Student: The target is the copper-exporting ATPase of Granulibacter bethesdensis: MTPTTILAIKGMTCEGCVNAVRRILLAVPGVSDASVTLGRAEISGGETARLMEAVRDAGFGAEILATE

The starting antibody Fv, numbered sequentially along each chain, is: VH: EVKLVESGGGLVQPGGSLKLSCAASGITFSSSYMSWVRQTPEKRLEWVAYISSRSSIIYYPDTVKGRFTISRDNAKNSLYLQMSSLRSEDTAMYYCARERFGDDDPLHMDVWGAGTTVTVSS VL: DIQMTQSPSSLSASLGGKVTITCKASQDISNFVAWYQHKPGKGPRLLIQYASTLRPDIPSRFTGSGSGRDYSFSISNLEPEDIAIYYCLQEYRHFTFGGGTQLEIK

Here is the predicted structure of the unmutated complex.
């Protein structure tokens, strides 16, 4: 089973930012899929710490809402 | 005024190595994501490498993975592409391109340099 | 990997006319398509992002549309400076360019 991480993304106030965050998350090793909507991301795979770092590297805030 | 200038292109034999540089001015380089993109002689554009602002995310397509290394020096506002094990298929005009993230403005590869030519030939 | 099939590979059209270029993605890419203009001696120029959103400095005679897997780009009221190669780019999963379309004006 591929772990799923749900993040709240802070500072994602425009719809164009959604694609940017999605592309960054997909670049994290081990990520198979990322579903991003305004303020929220659902990620399959990847290490949670690396997902958080990637979002923060892009200049957004990130908080874990759930992990499976 | 935002400007990117590539350098370091040249003629190299197959199997050789070359390091490209991209100097940035007029942008906040340390908050920009950067890519290398090449245009082949057949006029196809191919994305070659991607690096995040703090180098925490780096990605290569399979065509260059293991042969090319992207890096950056934020203190010098500079982006690099170290190419090794070069093949004739790597002959192209190489561009650096900027993406911004972290603002409320949508970001894409919106600033490009004019390119530097790499020719891999015996 | 996502493939982008761009058509046609070349076009010839009259001044003042209209041309349309298409790109088909190998999967649904949710409008994450950009369109670029490339002229010799310069880097590519971003015209349209997110399938249909014009960059602020781009004339409205450039338009983009589409959804899912099927995207179109049009130039109306063709001018001589529009001679260039045009590319689509998917931004859904990394980056894949279409094969390009050379526009000539007769």
């Amino acid at each position: 089973m591929t772990p799923t991480t749900i993040l709240a993304i802070k500072g994602m106030t425009c719809e164009g930012c959604v694609n940017a965050v999605r592309r960054i998350l997909l670049a994290v090793p081990g990520v198979s899929d990322a579903s991003v909507t305004l303020g929220r991301a659902e990620i399959s795979g990847g290490e949670t710490a690396r997902l958080m770092e990637a979002v923060r590297d892009a200049g957004f805030g990130a908080e874990i809402l759930a992990t499976e | 005024e935002v400007k990117l200038v590539e350098s370091g292109g040249g003629l190299v034999q197959p199997g050789g190595s070359l390091k490209l540089s991209c100097a940035a001015s007029g942008i906040t380089f340390s908050s920009s994501y950067m890519s290398w993109v090449r245009q082949t002689p057949e006029k196809r554009l191919e994305w070659v490498a991607y690096i995040s602002s703090r180098s925490s995310i780096i990605y290569y397509p399979d065509t260059v993975k293991g042969r090319f290394t992207i890096s950056r020096d934020n203190a010098k506002n500079s982006l690099y592409l170290q190419m090794s094990s070069l093949r004739s298929e790597d002959t192209a005009m190489y561009y650096c391109a900027r993406e911004r993230f972290g603002d409320d403005d949508p970001l894409h590869m919106d600033v490009w340099g004019a390119g530097t030519t790499v020719t891999v030939s015996s | 990997d996502i493939q982008m099939t761009q058509s046609p590979s070349s076009l010839s059209a009259s001044l003042g006319g209209k041309v349309t270029i298409t790109c088909k993605a190998s999967q649904d890419i949710s409008n994450f398509v950009a369109w670029y203009q490339h002229k010799p001696g310069k880097g590519p120029r971003l015209l349209i992002q997110y399938a249909s959103t014009l960059r602020p400095d781009i004339p409205s005679r450039f338009t983009g549309s589409g959804s899912g897997r099927d995207y179109s780009f049009s130039i109306s009221n063709l001018e001589p400076e529009d001679i260039a190669i045009y590319y689509c780019l998917q931004e859904y999963r990394h980056f894949t360019f279409g094969g390009g379309t050379q526009l000539e004006i007769k």

Tutor: Every structure and outcome here comes from computer prediction, with no laboratory measurement behind it.

Student: The first trial changes VH serine 53 to glycine and VL phenylalanine 95 to leucine. Ser53's backbone hydrogen-bonds to target Asp57, and Phe95 lies against target Arg23. Does this cost any binding?

Tutor: No, predicted binding improves, and this becomes the parent. Gly53 and Leu95 keep those contacts, while VH Arg54 moves its salt bridge from target Asp57 to Glu53. Glycine may let CDR-H2 settle differently, but neither mutation can be credited alone.

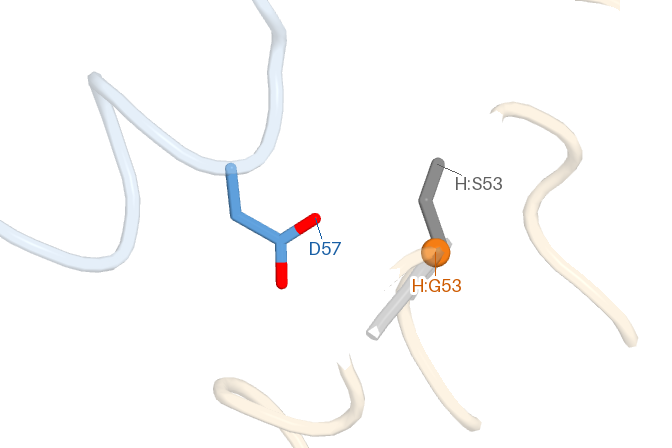
VH serine 53 to glycine beside target Asp57, with the old side chain gray, the new one orange and target residues blue. Dashes in these pictures mark polar contacts in a single prediction; a bond that most other predictions lack is treated as absent in the text.

Student: VH Ser52, in CDR-H2, hydrogen-bonds to target Asp57. Does serine 52 to leucine improve on the parent?

Tutor: No, predicted binding is on a par. Leucine rests against Asp57 without the hydrogen bond. VH Arg54 and Ser56 lose their backbone bonds to Asp57, and Arg54's salt bridge returns there. The new packing may offset the losses.

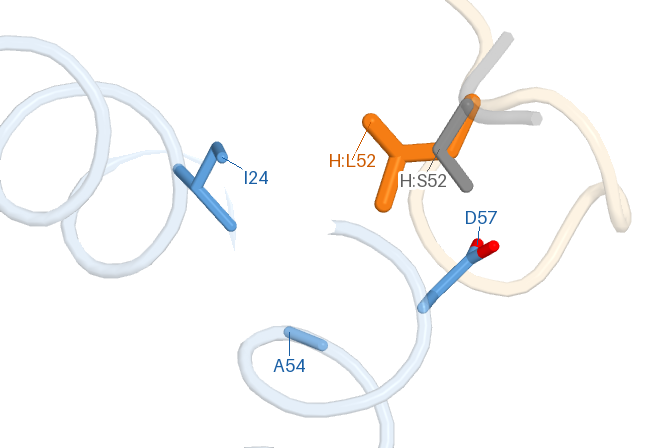
VH serine 52 to leucine, with target Ile24, Ala54 and Asp57.

Student: VH Leu107, in CDR-H3, touches target Ala20, Arg23 and Ile24, and its backbone bonds to Arg23. How does leucine 107 to threonine alter recognition?

Tutor: Predicted recognition is essentially unchanged. Threonine makes no lasting contact, but VH Pro106 reaches target Cys14 and Cys17, and VH His108 hydrogen-bonds to Arg23. The loop seems to compensate by rearranging.

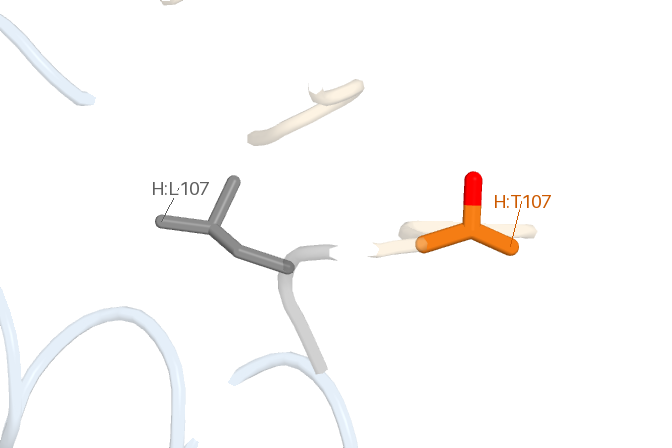
VH leucine 107 to threonine, with the old binder overlaid on the new pose and no target residue near enough to draw.

Student: VH Phe101 covers target Ala20, Ile24, Ala58 and Phe60, while VH Pro106 grazes target Gly16. Does binding survive phenylalanine 101 to isoleucine with proline 106 to isoleucine?

Tutor: Yes, it is predicted to stay intact. Ile101 retains Ala20 and Phe60, and Ile106 meets target Asn19. In this pairing, a smaller nonpolar side chain apparently serves as well as the ring.

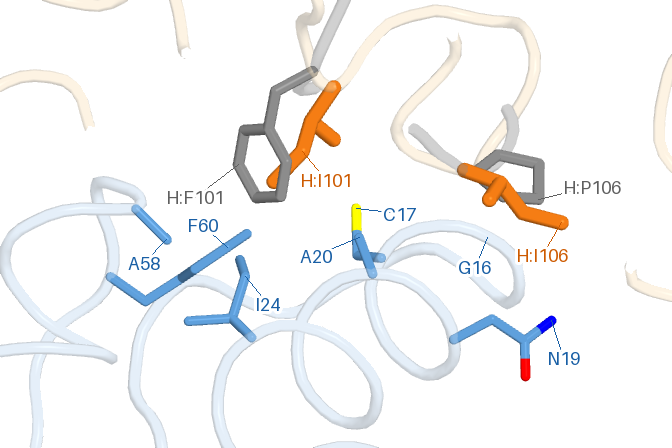
VH phenylalanine 101 to isoleucine and proline 106 to isoleucine, with target Asn19, Ala20, Phe60 and their neighbours.

Student: VL Arg93, in CDR-L3, leans on target Leu26 and hydrogen-bonds to the backbone of target Ser32. Would you anticipate weaker binding from arginine 93 to glutamine?

Tutor: No, comparable binding is expected. Glutamine gives up those contacts and only brushes target Arg22, while VH Tyr33 gains contact with target Asp57. The arginine's contacts therefore look dispensable.

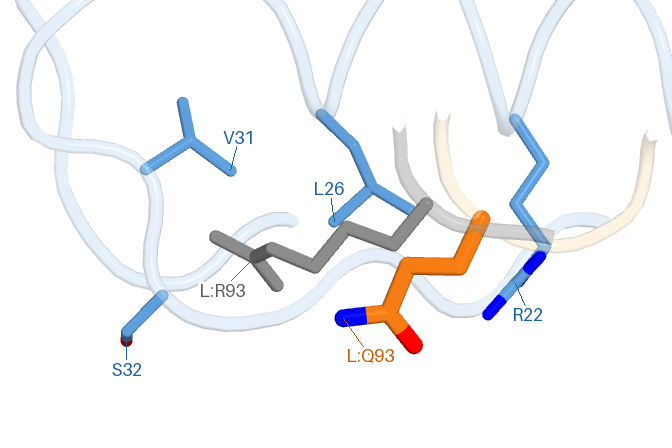
VL arginine 93 to glutamine, with target Arg22, Leu26, Val31 and Ser32.

Student: Back to VH Ser52 and its hydrogen bond to target Asp57. Would you keep or drop serine 52 to threonine?

Tutor: Either would do, as predicted binding hardly shifts, so the parent stays. Threonine's hydroxyl preserves the bond, and its extra methyl seems to fit. VH Arg54 loses its salt bridge to target Glu53 without evident cost.

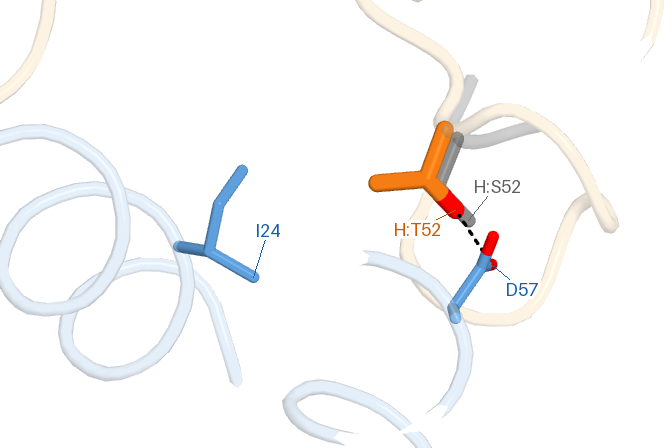
VH serine 52 to threonine, with target Ile24 and Asp57.

Student: VH Tyr50 only skims target Ile24, as VH Asp104 does target Cys14. Is there a cost to tyrosine 50 to phenylalanine with aspartate 104 to isoleucine?

Tutor: No, modelled binding holds. Phe50 has no steady contact, Ile104 still skims Cys14, and VH Ile57 trades target Val28 for Ile24. Probably neither the hydroxyl nor the charge was contributing much.

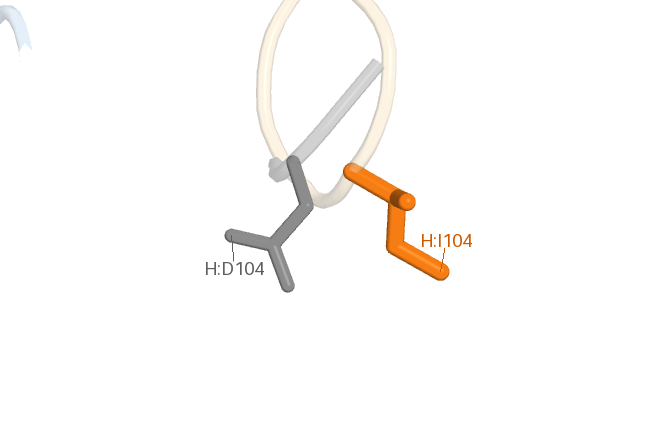
VH aspartate 104 to isoleucine, with the old binder overlaid on the new pose and no target residue within drawing range.

Student: Does VH serine 52 to lysine, replacing that same hydrogen-bond partner of target Asp57, improve on the parent?

Tutor: No, predicted binding declines sharply, and the binder can no longer be placed reliably. Lysine might seem a natural partner for aspartate, but its length or charge may be hard to house here. Losing the hydroxyl is not explanation enough, since leucine is tolerated.

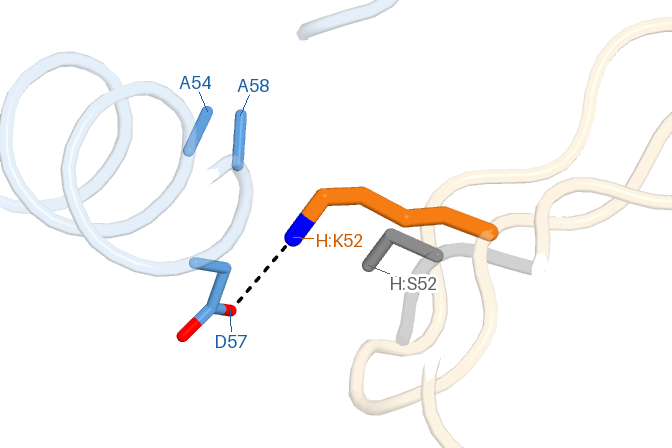
VH serine 52 to lysine, with target Ala54, Asp57 and Ala58.

Student: Nearby, VH Ser55 makes only glancing contact with target Asp57. How does serine 55 to lysine alter recognition?

Tutor: The prediction shows no real change. Lysine also just grazes Asp57, forming no salt bridge. This position probably faces the solvent, leaving room for a long, charged side chain.

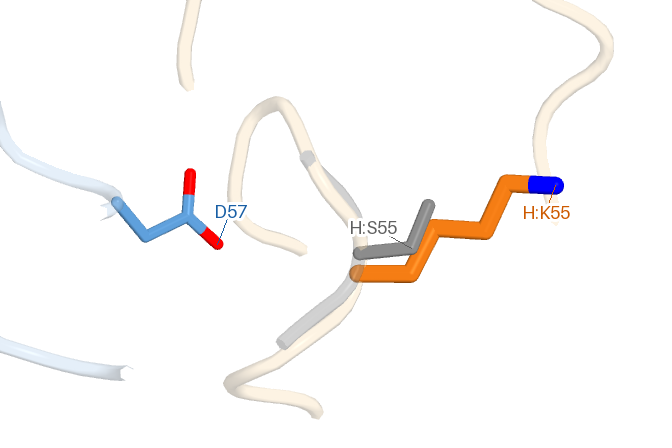
VH serine 55 to lysine, beside target Asp57.

Student: VH Arg54 forms a salt bridge with target Glu53, and VH Ser56 lies against that residue. Both also touch and hydrogen-bond to target Asp57. Does binding survive arginine 54 to leucine with serine 56 to aspartate?

Tutor: No, it is predicted to weaken greatly, with no trustworthy arrangement of the complex. Removing a positive charge and adding a negative one beside these acidic residues plausibly causes repulsion, though the two mutations' shares cannot be separated.

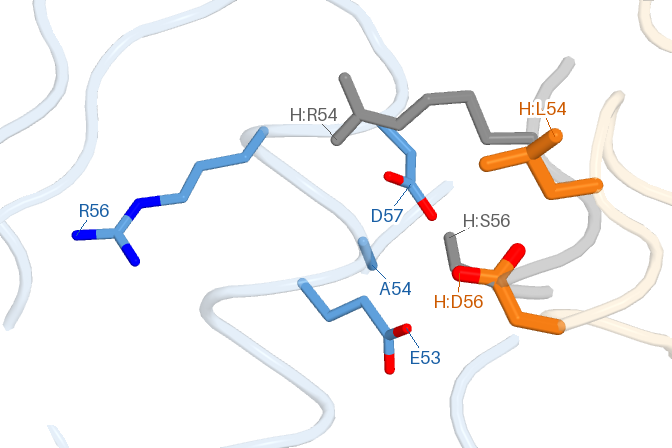
VH arginine 54 to leucine and serine 56 to aspartate, with target Glu53, Ala54, Arg56 and Asp57.

Student: VH Gly53 bonds through its backbone to target Asp57, and VH Asp103 brushes target Cys14 and Cys17. Should glycine 53 to alanine with aspartate 103 to glycine bind less well than the parent?

Tutor: No, similar binding is anticipated. Both positions keep their contacts. A backbone bond needs no particular side chain, and glycine's flexibility does not appear essential at 53.

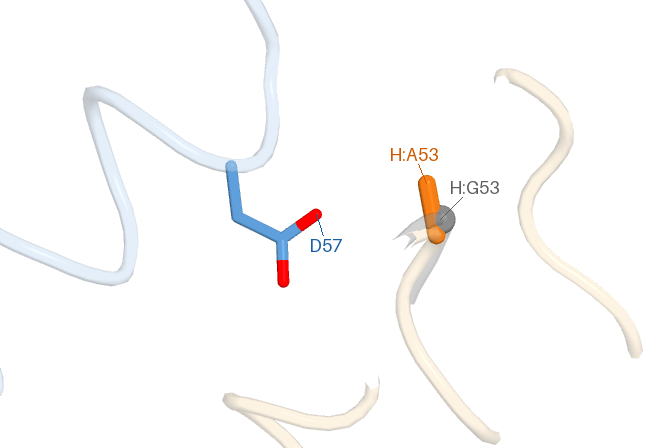
VH glycine 53 to alanine, beside target Asp57.

Student: The parent still has VH Tyr50 at the fringe of target Ile24. Would you keep or drop tyrosine 50 to tryptophan?

Tutor: Keep it: predicted binding improves greatly, and this becomes the parent. Trp50 lies against target Arg23, Ile24 and Ala27, and VH Ile57 also gains Ile24. The larger ring probably fills a gap against this helix that tyrosine and phenylalanine leave open. That seems to outweigh lost contacts, including hydrogen bonds from VH Tyr33 to target Ala58 and from VL Tyr92 to target Arg22.

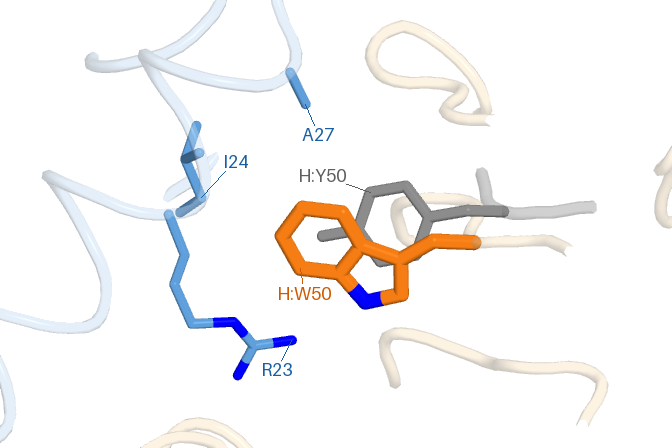
VH tyrosine 50 to tryptophan, with target Arg23, Ile24 and Ala27.

Student: In this parent, neither VH Asp104 nor VH His108 steadily touches the target. Do aspartate 104 to glycine and histidine 108 to threonine cost anything?

Tutor: No, computed binding is maintained. Gly104 just reaches target Cys14 and Cys17, and Thr108 stays clear. Both seem too peripheral to matter.

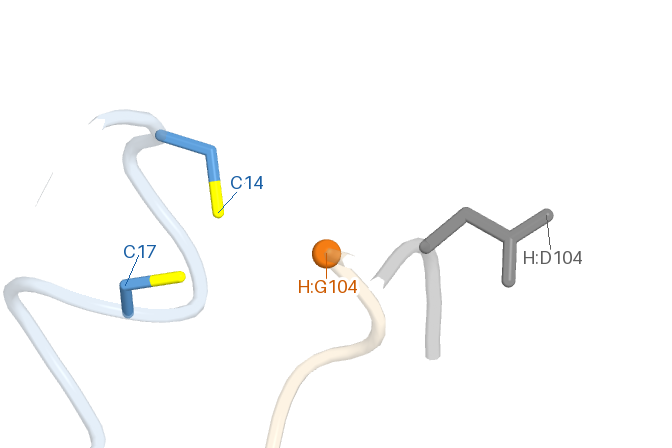
VH aspartate 104 to glycine, with target Cys14 and Cys17.

Student: VH Asp103 now lacks a steady contact too. Does aspartate 103 to glycine alone improve on the parent?

Tutor: No, the two are predicted to bind about equally. Glycine grazes target Cys17, which VH Pro106 now touches, while VH Phe101 leaves target Ala20. The loop appears to exchange contacts without net gain.

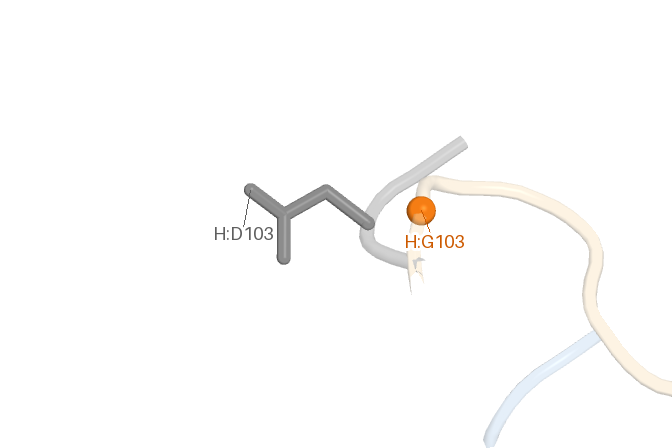
VH aspartate 103 to glycine, with no target residue near enough to show.

Student: VH Glu99, in CDR-H3, forms a salt bridge with target Arg23. How does glutamate 99 to aspartate alter recognition?

Tutor: Modelled recognition stays much the same. The shorter acid still makes the bridge, and VH Leu107 gains contact with Arg23. Either length evidently reaches, perhaps because arginine is flexible.

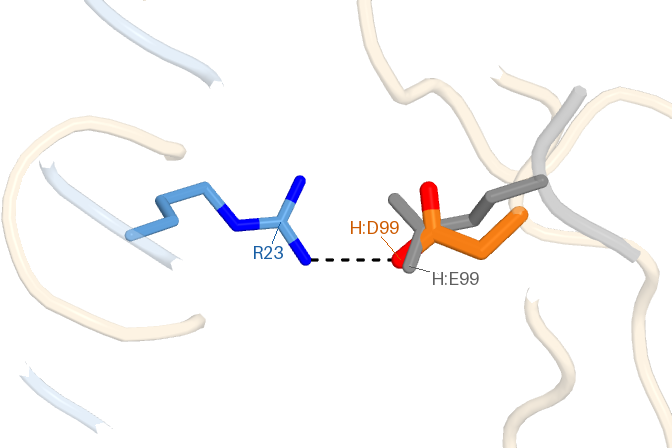
VH glutamate 99 to aspartate, beside target Arg23.

Student: VH Asp104 and VL Asn31, in CDR-L1, both lack lasting target contact. Does binding survive aspartate 104 to glycine with asparagine 31 to lysine?

Tutor: Yes, it comes through intact in the prediction. Gly104 brushes target Cys14, and Lys31 finds no steady partner, which likely explains why its charge adds nothing.

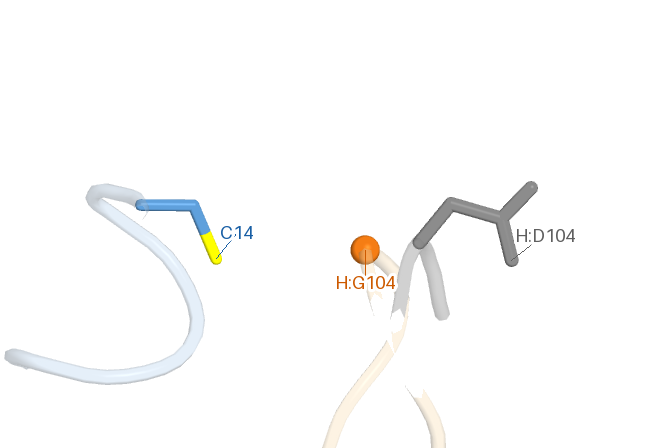
VH aspartate 104 to glycine, beside target Cys14.

Student: Which design is best overall?

Tutor: The one carrying VH serine 53 to glycine, VH tyrosine 50 to tryptophan and VL phenylalanine 95 to leucine. It has a confidently modelled interface and is predicted to bind far better than the start: VH: EVKLVESGGGLVQPGGSLKLSCAASGITFSSSYMSWVRQTPEKRLEWVAWISGRSSIIYYPDTVKGRFTISRDNAKNSLYLQMSSLRSEDTAMYYCARERFGDDDPLHMDVWGAGTTVTVSS VL: DIQMTQSPSSLSASLGGKVTITCKASQDISNFVAWYQHKPGKGPRLLIQYASTLRPDIPSRFTGSGSGRDYSFSISNLEPEDIAIYYCLQEYRHLTFGGGTQLEIK

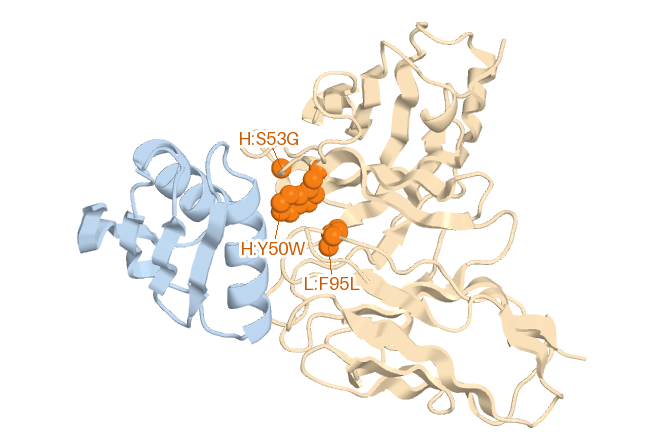
The whole final complex, with the target pale blue, the binder pale orange and side chains that differ from the start as orange spheres.

Student: What does this target want from a binder?

Tutor: The predictions favor broad nonpolar cover of the target helix bearing Ala20, Arg23, Ile24 and Ala27. Tryptophan at VH 50 gives the clearest gain, accompanied by VH Tyr33, VH Ile57 and a nonpolar side chain at VH 101. Target Arg23 sits against VL Leu95 and pairs with either acid at VH 99, though no trial removes that charge.

At target Glu53 and Asp57, the predictions favor keeping VH Arg54 and Ser56, with serine, threonine or leucine at VH 52 and glycine or alanine at VH 53. They argue against lysine at VH 52, and against combining leucine at VH 54 with aspartate at VH 56. The substitutions tried at VH 55, along the rest of CDR-H3, and at VL 31 and 93 make little predicted difference.